User: The target is a helix-turn-helix protein from Sphingobacteriaceae.

Target sequence: MAKKEKKEPIYRIGAILAEQGVKKEVFAGLVGVNSGTVSEWINHKGYPEASRLPKIAEVLNVNRQLLLIETKPKEGKSPAQIKTEEKETR

Starting antibody Fv, numbered sequentially along each chain: VH: QVQLQESGPGLVKPSETLSLTCTVSGFSISKTSWSWIRQPPGKGLEWIGYITNSGKTNFHSPLKSRVTISVDTSKNQFSLKLSSVTAADTAVYYCAKAEIYEIIAGRKLVPFDYWGQGTLVTVSS VL: DIQMTQSPSSLSASVGDRVTITCRASENINNFLAWYQQKQGKAPKLLLYAVSVLADGVPSRFSGSGSGTDYTLTISSLQPEDFATYFCQHSYTNQLTFGQGTKLEIK

Predicted starting complex, target first:
């Protein structure tokens, strides 16, 4: 296979599979992809197409947002929030 | 190696209870799920029901009121009782190991990976 | 209940032929499907599950594909030992059902 660079982790599919005890090949079969494709997702060397996320969430029995690695916004405010506050504090 | 063997009477009178035992060797019966499947002569396969390692049962709806499946862990056996039999219950009866993958809530992938050799039960007066 | 309909009901083929058997579900079964081989007078044997996953010890000439309501079992190069009846089975609901079977005869 062609060498692939590691990508930023976005999806927690591998963690969910491990929590549920589901074999990679069974998950691949239920989603309708090759096991190699699932390996890329788990190892952060590729992302599922967005159109597959509803099926992936259904197979894993999770809400779609639970497929994403949870992050918190950095402390601070969006540009819009800063602009609004600047008006108020003049 | 995992092996399953059905045993029980081959002839049952109408209205009586069909009773079969499956003896499991090479695998602990308490570690997975077990199923009965039947095949009328010259016809296809009909799933009867299974029992899980936690004792939960699931039965084919048309048969549910007449079916009992139970486990005897001390003998490494599980059994089928089918009450009030008629000629329509004449079939080869198989016991099988059910490998249950519960992936979606309420949805299970249930392949039957090991089967007994089958035993013919004839319902006749 | 979800009905599973196989086609053809029977077929004849020669050693070396590519054979395809189809299984159609009356409702979407979302790849919760297995295939079995049953030789005359013997118990069924698991071939494939989750559509495409080969069971242990099953030769690679067997493969499975499909999605939704339509699924296919393929034997890429038929061997004499493949003479048998083939069944599909779903488990997407709590009412497991098998297809009616496809009898494969070798010419």

Reply: All structures and binding effects here are predictions from modelled interfaces, not measurements.

User: What happens with heavy-chain leucine 109 to phenylalanine and light-chain serine 52 to tyrosine?

Reply: Leu109 in CDR-H3 grazes target Val26, and Ser52 in CDR-L2 grazes target Gly29. The design ranks worse than the starting antibody, which remains the baseline. No reliable pose emerges. The rings may crowd these spots, but their effects cannot be separated.

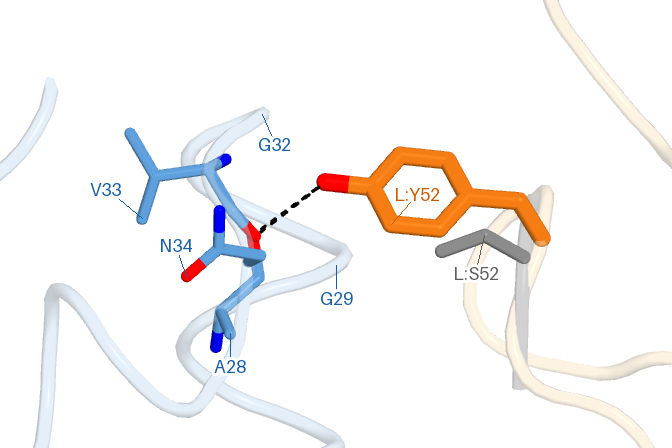
Light-chain serine 52 to tyrosine near target Gly29 and Val33, with the old side chain gray, the new one orange and target residues blue. Only one of the repeated predictions is pictured each time, with dashes for its possible hydrogen bonds; the text counts only contacts that most of the models share.

User: What about heavy-chain isoleucine 103 to histidine, isoleucine 104 to lysine and alanine 105 to serine, with light-chain phenylalanine 32 to isoleucine?

Reply: In CDR-H3, Ile103 rests against target Val22, Leu30 and Val59, Ile104 meets target Glu58 and Val59, and Ala105 brushes target Asn61. Phe32 in CDR-L1 lies against target Leu30. Computed binding goes down, and the new contacts are uncertain. Disturbing several hydrophobic contacts together is a plausible cause.

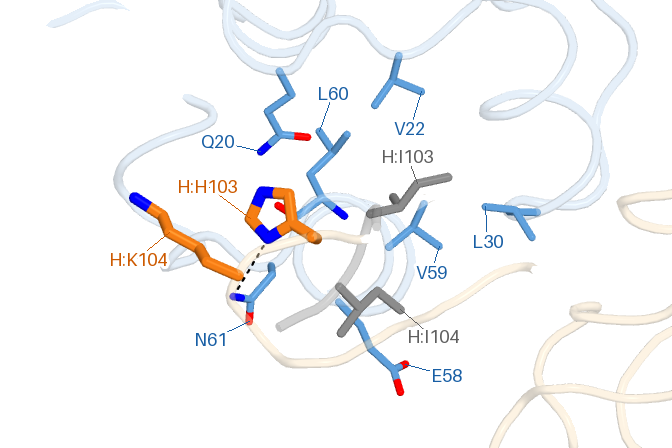
Heavy-chain isoleucine 103 to histidine and isoleucine 104 to lysine, with target Val22, Leu30, Glu58 and Val59.

User: And heavy-chain alanine 105 to tyrosine with light-chain asparagine 30 to tryptophan?

Reply: Ala105 only just reaches target Asn61, while Asn30 in CDR-L1 hydrogen-bonds to target Lys55. This design is predicted to bind worse and has no dependable pose. Tryptophan lacks asparagine's acceptor oxygen, which may matter, though either large ring could also fit poorly.

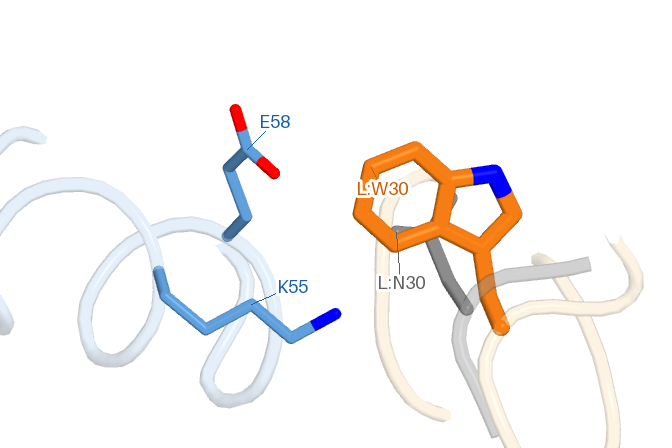
Light-chain asparagine 30 to tryptophan, with target Lys55 and Glu58.

User: What does heavy-chain isoleucine 103 to glutamate do alone?

Reply: Ile103 sits on the patch formed by target Val22, Leu30 and Val59. Predicted affinity decreases. The antibody cannot be placed with confidence, but burying a charge against these nonpolar side chains would probably be costly.

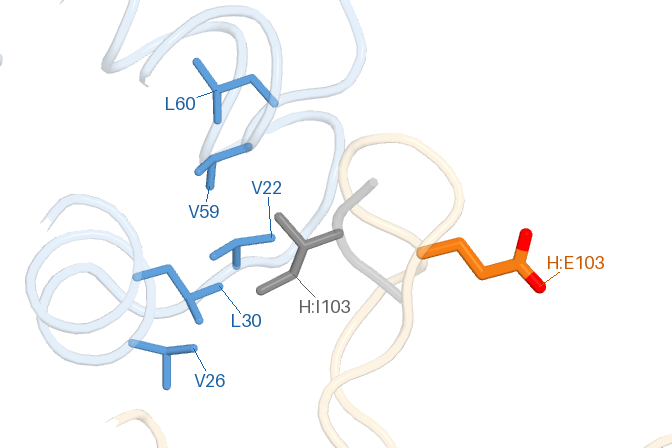
Heavy-chain isoleucine 103 to glutamate, laid onto the earlier design's pose beside target Val22, Leu30 and Val59.

User: How does heavy-chain tyrosine 101 to proline fare?

Reply: Tyr101 in CDR-H3 leans on target Val26. The design ranks better and becomes the baseline. Pro101 has no consistent target contact here, but its neighbors shift. Heavy-chain Ile103 leaves its hydrophobic patch for target Gln20, and heavy-chain Ile104 picks up target Val22. Light-chain Asn30 also settles against target Lys55. Proline restricts the backbone, so it may favor a loop shape that fits better overall.

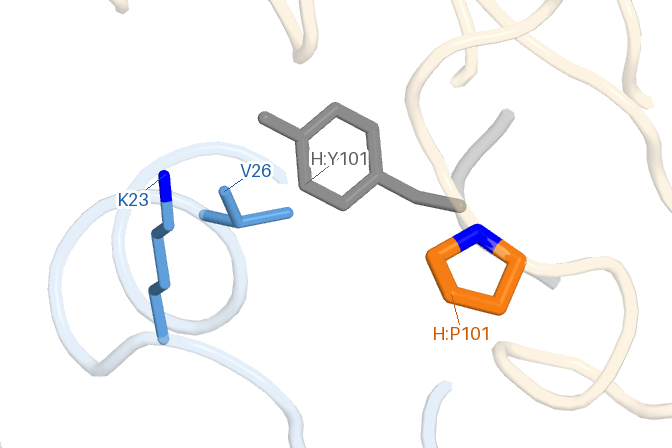
Heavy-chain tyrosine 101 to proline, with target Lys23 and Val26.

User: What about light-chain asparagine 31 to phenylalanine?

Reply: Asn31 in CDR-L1 hydrogen-bonds to the backbone of target Gly29 and Leu30, and also rests against that leucine. Computed binding goes down sharply, with no trustworthy pose. Phenylalanine's side chain cannot form those bonds and is probably too bulky so near the target backbone.

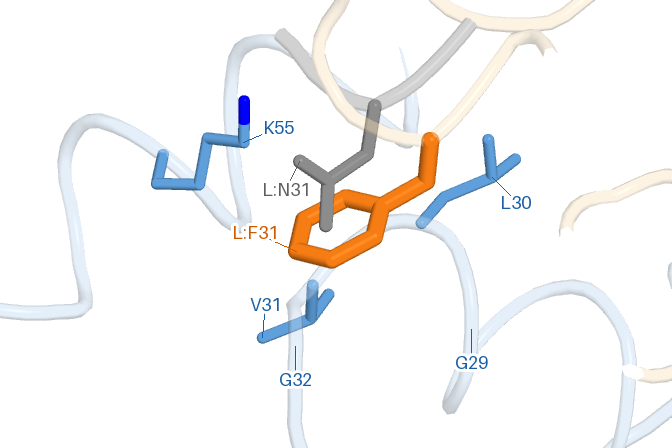
Light-chain asparagine 31 to phenylalanine, with target Gly29 and Leu30.

User: And heavy-chain proline 111 to glycine with light-chain phenylalanine 32 to tyrosine?

Reply: Pro111 in CDR-H3 has no regular target partner, and Phe32 contacts target Leu30. Predicted affinity increases, so both substitutions enter the baseline. Tyr32 stays on target Leu30, joined by heavy-chain Val110, and the backbone of heavy-chain Ala105 hydrogen-bonds to target Asn61. Packing is lost between heavy-chain Ile104 and target Val22, and between light-chain Asn30 and target Lys55. Glycine may let the loop settle differently, but the added hydroxyl could also contribute.

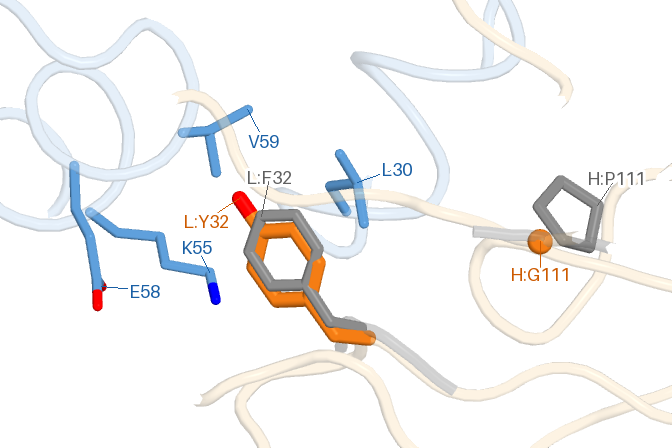
Light-chain phenylalanine 32 to tyrosine and heavy-chain proline 111 to glycine, with target Leu30, Lys55 and Glu58.

User: What follows from heavy-chain isoleucine 103 to proline and arginine 107 to lysine, plus light-chain asparagine 31 to glutamine and tyrosine 49 to histidine?

Reply: Ile103 now skims target Gln20, and Arg107 in CDR-H3 lies on target Val22. Asn31 bonds to the backbone of target Gly29 and Leu30, while framework Tyr49 covers target Val26. The design ranks far worse. Pro103 and Lys107 hold no lasting contacts, Gln31 loses the bond to target Leu30, and His49 scarcely reaches target Val26. The contacts just gained by heavy-chain Ala105 and Val110 also vanish. Losses on both chains probably add up.

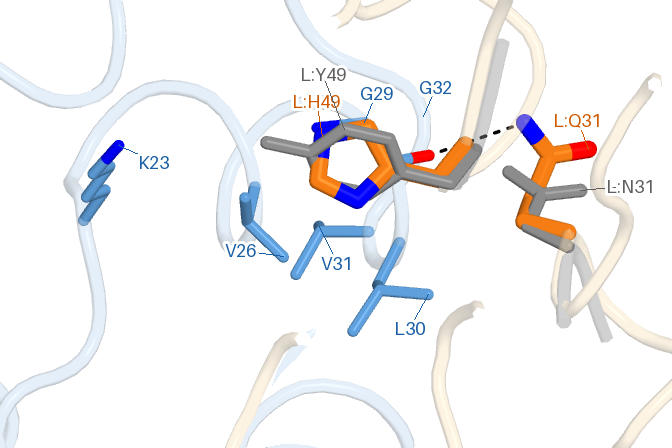
Light-chain asparagine 31 to glutamine and tyrosine 49 to histidine, with target Val26, Gly29 and Leu30.

User: What if light-chain asparagine 31 to glutamine comes with heavy-chain isoleucine 100 to lysine?

Reply: Asn31 makes the same backbone bonds, and Ile100 in CDR-H3 lightly touches target Val26. The pair is predicted to bind worse. Lys100 finds no stable partner, although heavy-chain Pro101 gains target Val22. Gln31 bonds to target Gly29 and rests on target Leu30, again without bonding to it. The longer amide may be poorly positioned, though the lysine could share responsibility.

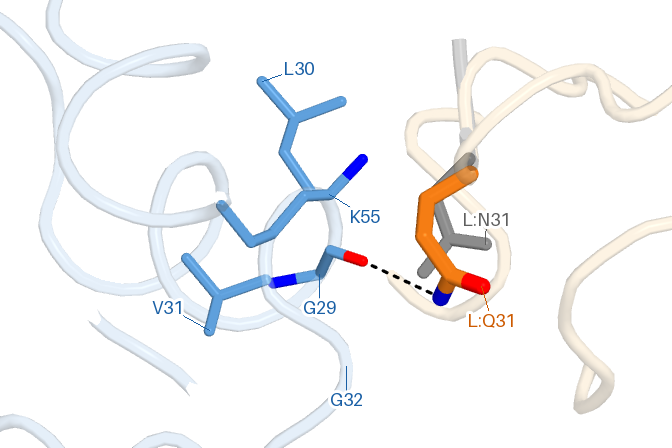
Light-chain asparagine 31 to glutamine, with target Gly29 and Leu30.

User: How about light-chain serine 52 to tyrosine by itself?

Reply: Ser52 makes only glancing contact with target Gly29. Computed binding goes down. Yet Tyr52 lies against that glycine and hydrogen-bonds to the backbone of target Gly29 and Val33, so the contacts do not explain the result.

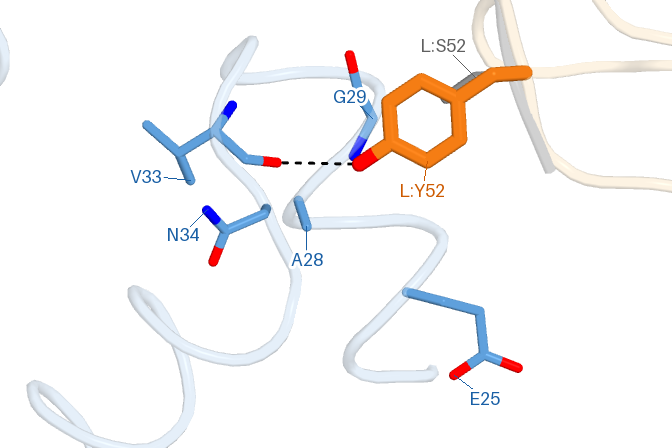
Light-chain serine 52 to tyrosine, with target Gly29 and Val33.

User: And heavy-chain isoleucine 100 to serine with light-chain valine 51 to tyrosine?

Reply: Ile100 brushes target Val26, while Val51 in CDR-L2 has no persistent contact. This design is predicted to bind better, and both substitutions carry forward. Ser100 does not engage the target, but Tyr51 takes over target Gly29 from light-chain Ala50. Light-chain Asn30 hydrogen-bonds to target Lys55, and light-chain Val53 gains target Val26. Glycine leaves the backbone exposed, which may suit a flat ring, though neither substitution is tested alone.

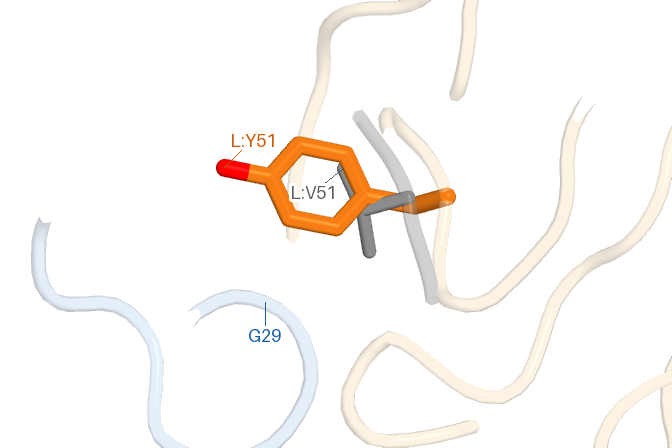
Light-chain valine 51 to tyrosine, with target Gly29.

User: What about heavy-chain alanine 98 to aspartate, glutamate 102 to aspartate and isoleucine 103 to asparagine, with light-chain tyrosine 92 to tryptophan?

Reply: Ala98 and Glu102 in CDR-H3 lack regular target contacts, Ile103 meets target Gln20, and Tyr92 in CDR-L3 hydrogen-bonds to target Glu58. Computed binding goes up, and all four join the baseline. Trp92 now presses against target Glu58, Asp102 grazes target Gln20, and Asp98 and Asn103 hold no steady contacts. Light-chain Ala50 regains target Gly29, while heavy-chain Val110 leaves target Leu30 and light-chain Asn30 loses its bond to target Lys55. The broader ring may help, but no single substitution can be credited. Position 103 perhaps tolerates a polar residue because it has already left the hydrophobic patch.

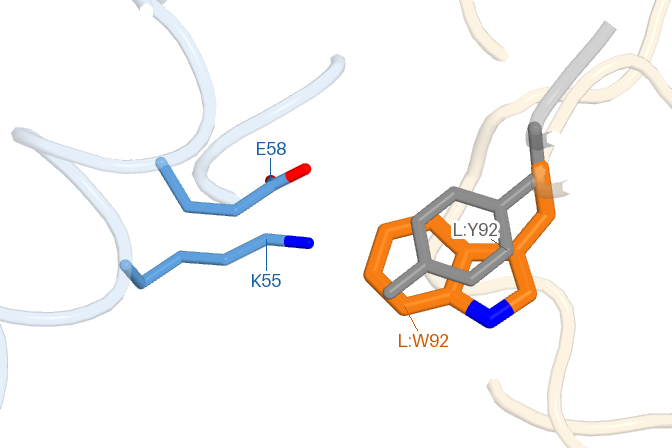
Light-chain tyrosine 92 to tryptophan, with target Lys55 and Glu58.

User: What does light-chain tyrosine 32 to asparagine do?

Reply: Tyr32 lies against target Leu30. Predicted affinity decreases greatly. Asn32 hardly reaches that leucine, heavy-chain Arg107 loses target Val22 and Leu60, and light-chain Val53 loses target Val26. The ring seems both to cover the leucine and to support the wider interface.

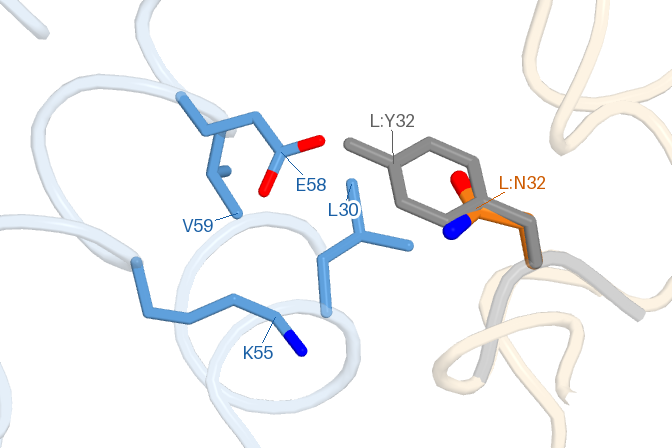
Light-chain tyrosine 32 to asparagine, with target Leu30 and Val59.

User: And light-chain tyrosine 49 to glutamine?

Reply: Tyr49 sits on target Val26. The design ranks worse. Gln49 keeps that contact, and heavy-chain Val110 also reaches the valine, so no lost contact explains it. An aromatic face may simply cover a nonpolar side chain better than a flexible amide does.

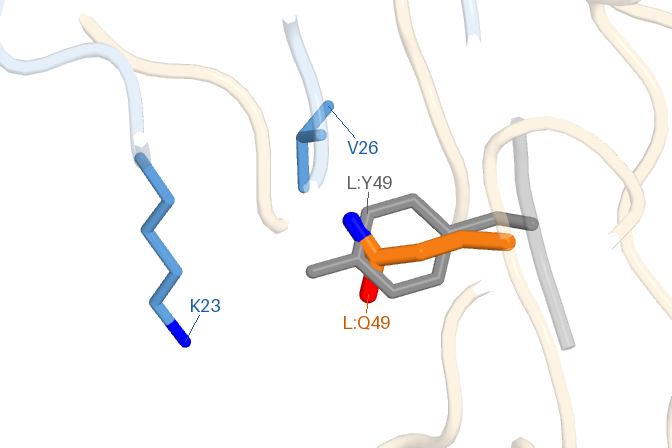
Light-chain tyrosine 49 to glutamine, with target Lys23 and Val26.

User: How do light-chain tyrosine 32 to isoleucine and tyrosine 49 to arginine fare together?

Reply: The rings cover target Leu30 and Val26, respectively. The design is predicted to bind far worse, and its pose is unresolved. Removing both rings probably weakens hydrophobic packing, and the arginine may be repelled by nearby target Lys23.

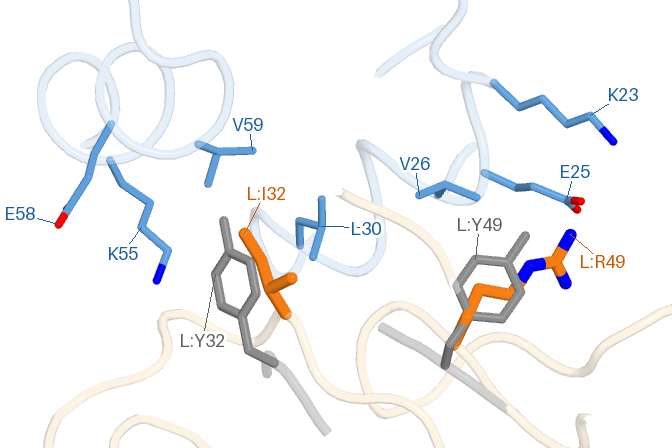
Light-chain tyrosine 49 to arginine and tyrosine 32 to isoleucine, with target Lys23, Val26 and Leu30.

User: What about light-chain tyrosine 32 to tryptophan?

Reply: Tyr32 has target Leu30 as its partner. Computed binding goes down. Trp32 still rests on the leucine, so the contacts offer no clear cause. The site may prefer a single six-membered ring, although tryptophan costs less than asparagine.

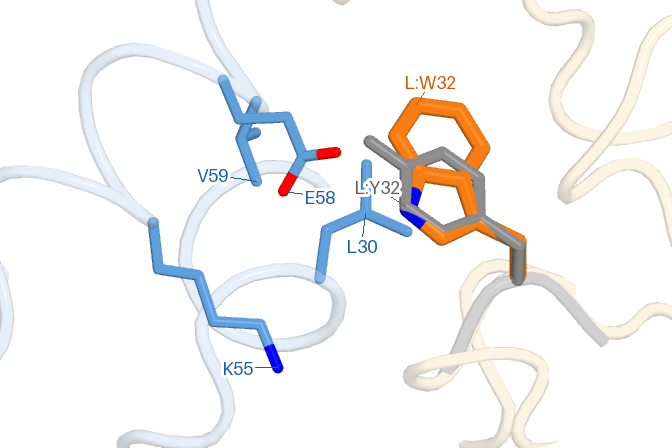
Light-chain tyrosine 32 to tryptophan, with target Leu30 and Val59.

User: And heavy-chain arginine 107 to threonine, with light-chain asparagine 31 to arginine, tyrosine 51 to serine and valine 53 to isoleucine?

Reply: Arg107 hydrogen-bonds to target Gln20 and lies along target Gln20, Val22 and Leu60. Asn31 bonds to the backbone of target Gly29 and touches target Leu30, Tyr51 covers that glycine, and Val53 meets target Glu25 and Val26. The design ranks far worse, with no credible pose. Shortening two contacting side chains while enlarging two others probably spoils the fit.

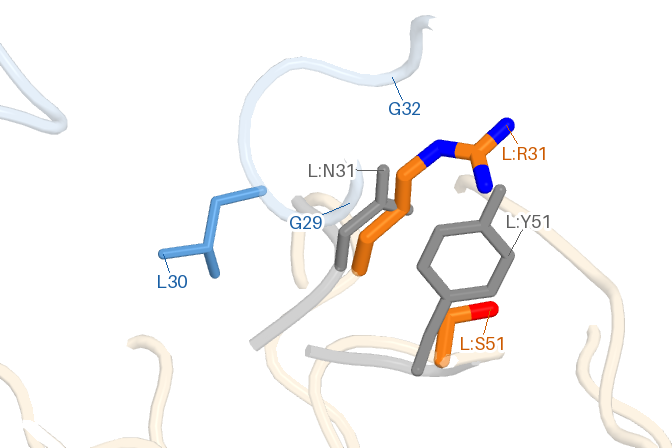
Light-chain asparagine 31 to arginine and tyrosine 51 to serine, with target Gly29 and Leu30.

User: What happens with heavy-chain glycine 106 to tyrosine?

Reply: Gly106 in CDR-H3 hydrogen-bonds through its backbone to target Asn61. Predicted affinity decreases. Tyr106 merely brushes that asparagine, and heavy-chain Arg107 loses target Val22 and Leu60. Glycine may permit a turn that positions the neighboring arginine.

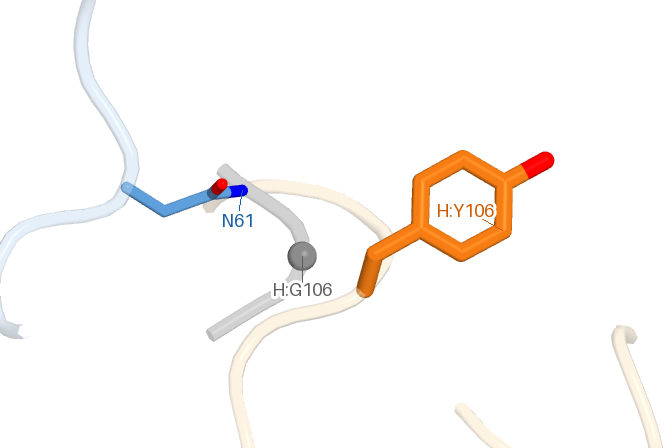
Heavy-chain glycine 106 to tyrosine, with target Asn61.

User: Which design ranks best overall?

Reply: It carries heavy-chain Asp98, Ser100, Pro101, Asp102, Asn103 and Gly111, with light-chain Tyr32, Tyr51 and Trp92. It ranks far better than the starting antibody, and its interface is predicted with confidence.

Its sequence: VH: QVQLQESGPGLVKPSETLSLTCTVSGFSISKTSWSWIRQPPGKGLEWIGYITNSGKTNFHSPLKSRVTISVDTSKNQFSLKLSSVTAADTAVYYCAKDESPDNIAGRKLVGFDYWGQGTLVTVSS VL: DIQMTQSPSSLSASVGDRVTITCRASENINNYLAWYQQKQGKAPKLLLYAYSVLADGVPSRFSGSGSGTDYTLTISSLQPEDFATYFCQHSWTNQLTFGQGTKLEIK

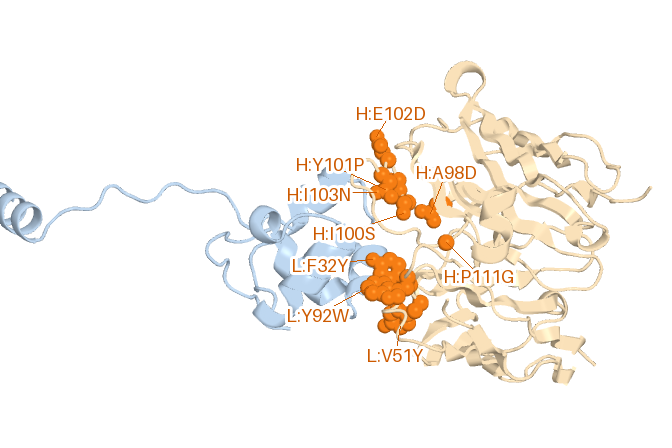
The whole final complex, with the target pale blue, the binder pale orange and side chains that differ from the start as orange spheres.

User: What does this target want from a binder?

Reply: The predictions favor covering the target helix bearing Val26, Gly29 and Leu30 with aromatic and small nonpolar side chains. Light-chain Tyr49, Tyr51 and Tyr32 meet those residues in that order, supported by light-chain Ala50 and Val53. The short amide of light-chain Asn31 bonds to the target backbone, and light-chain Trp92 rests on target Glu58. Single substitutions support light-chain positions 31, 32 and 49 most directly.

In the favored heavy-chain loop, Pro101 meets target Gly21, the backbones of Ala105 and Gly106 bond to target Asn61, and the long Arg107 spans target Gln20, Val22 and Leu60. Heavy-chain Glu99 and Lys108 form salt bridges with target Lys23 and Glu58, respectively, though neither is varied.

The predictions argue against larger residues at light-chain position 31, tyrosine at light-chain 52 or heavy-chain 106, trading the light-chain tyrosines at 32 and 49 for amides, enlarging light-chain 32 to tryptophan, and placing a negative charge against the target's hydrophobic patch.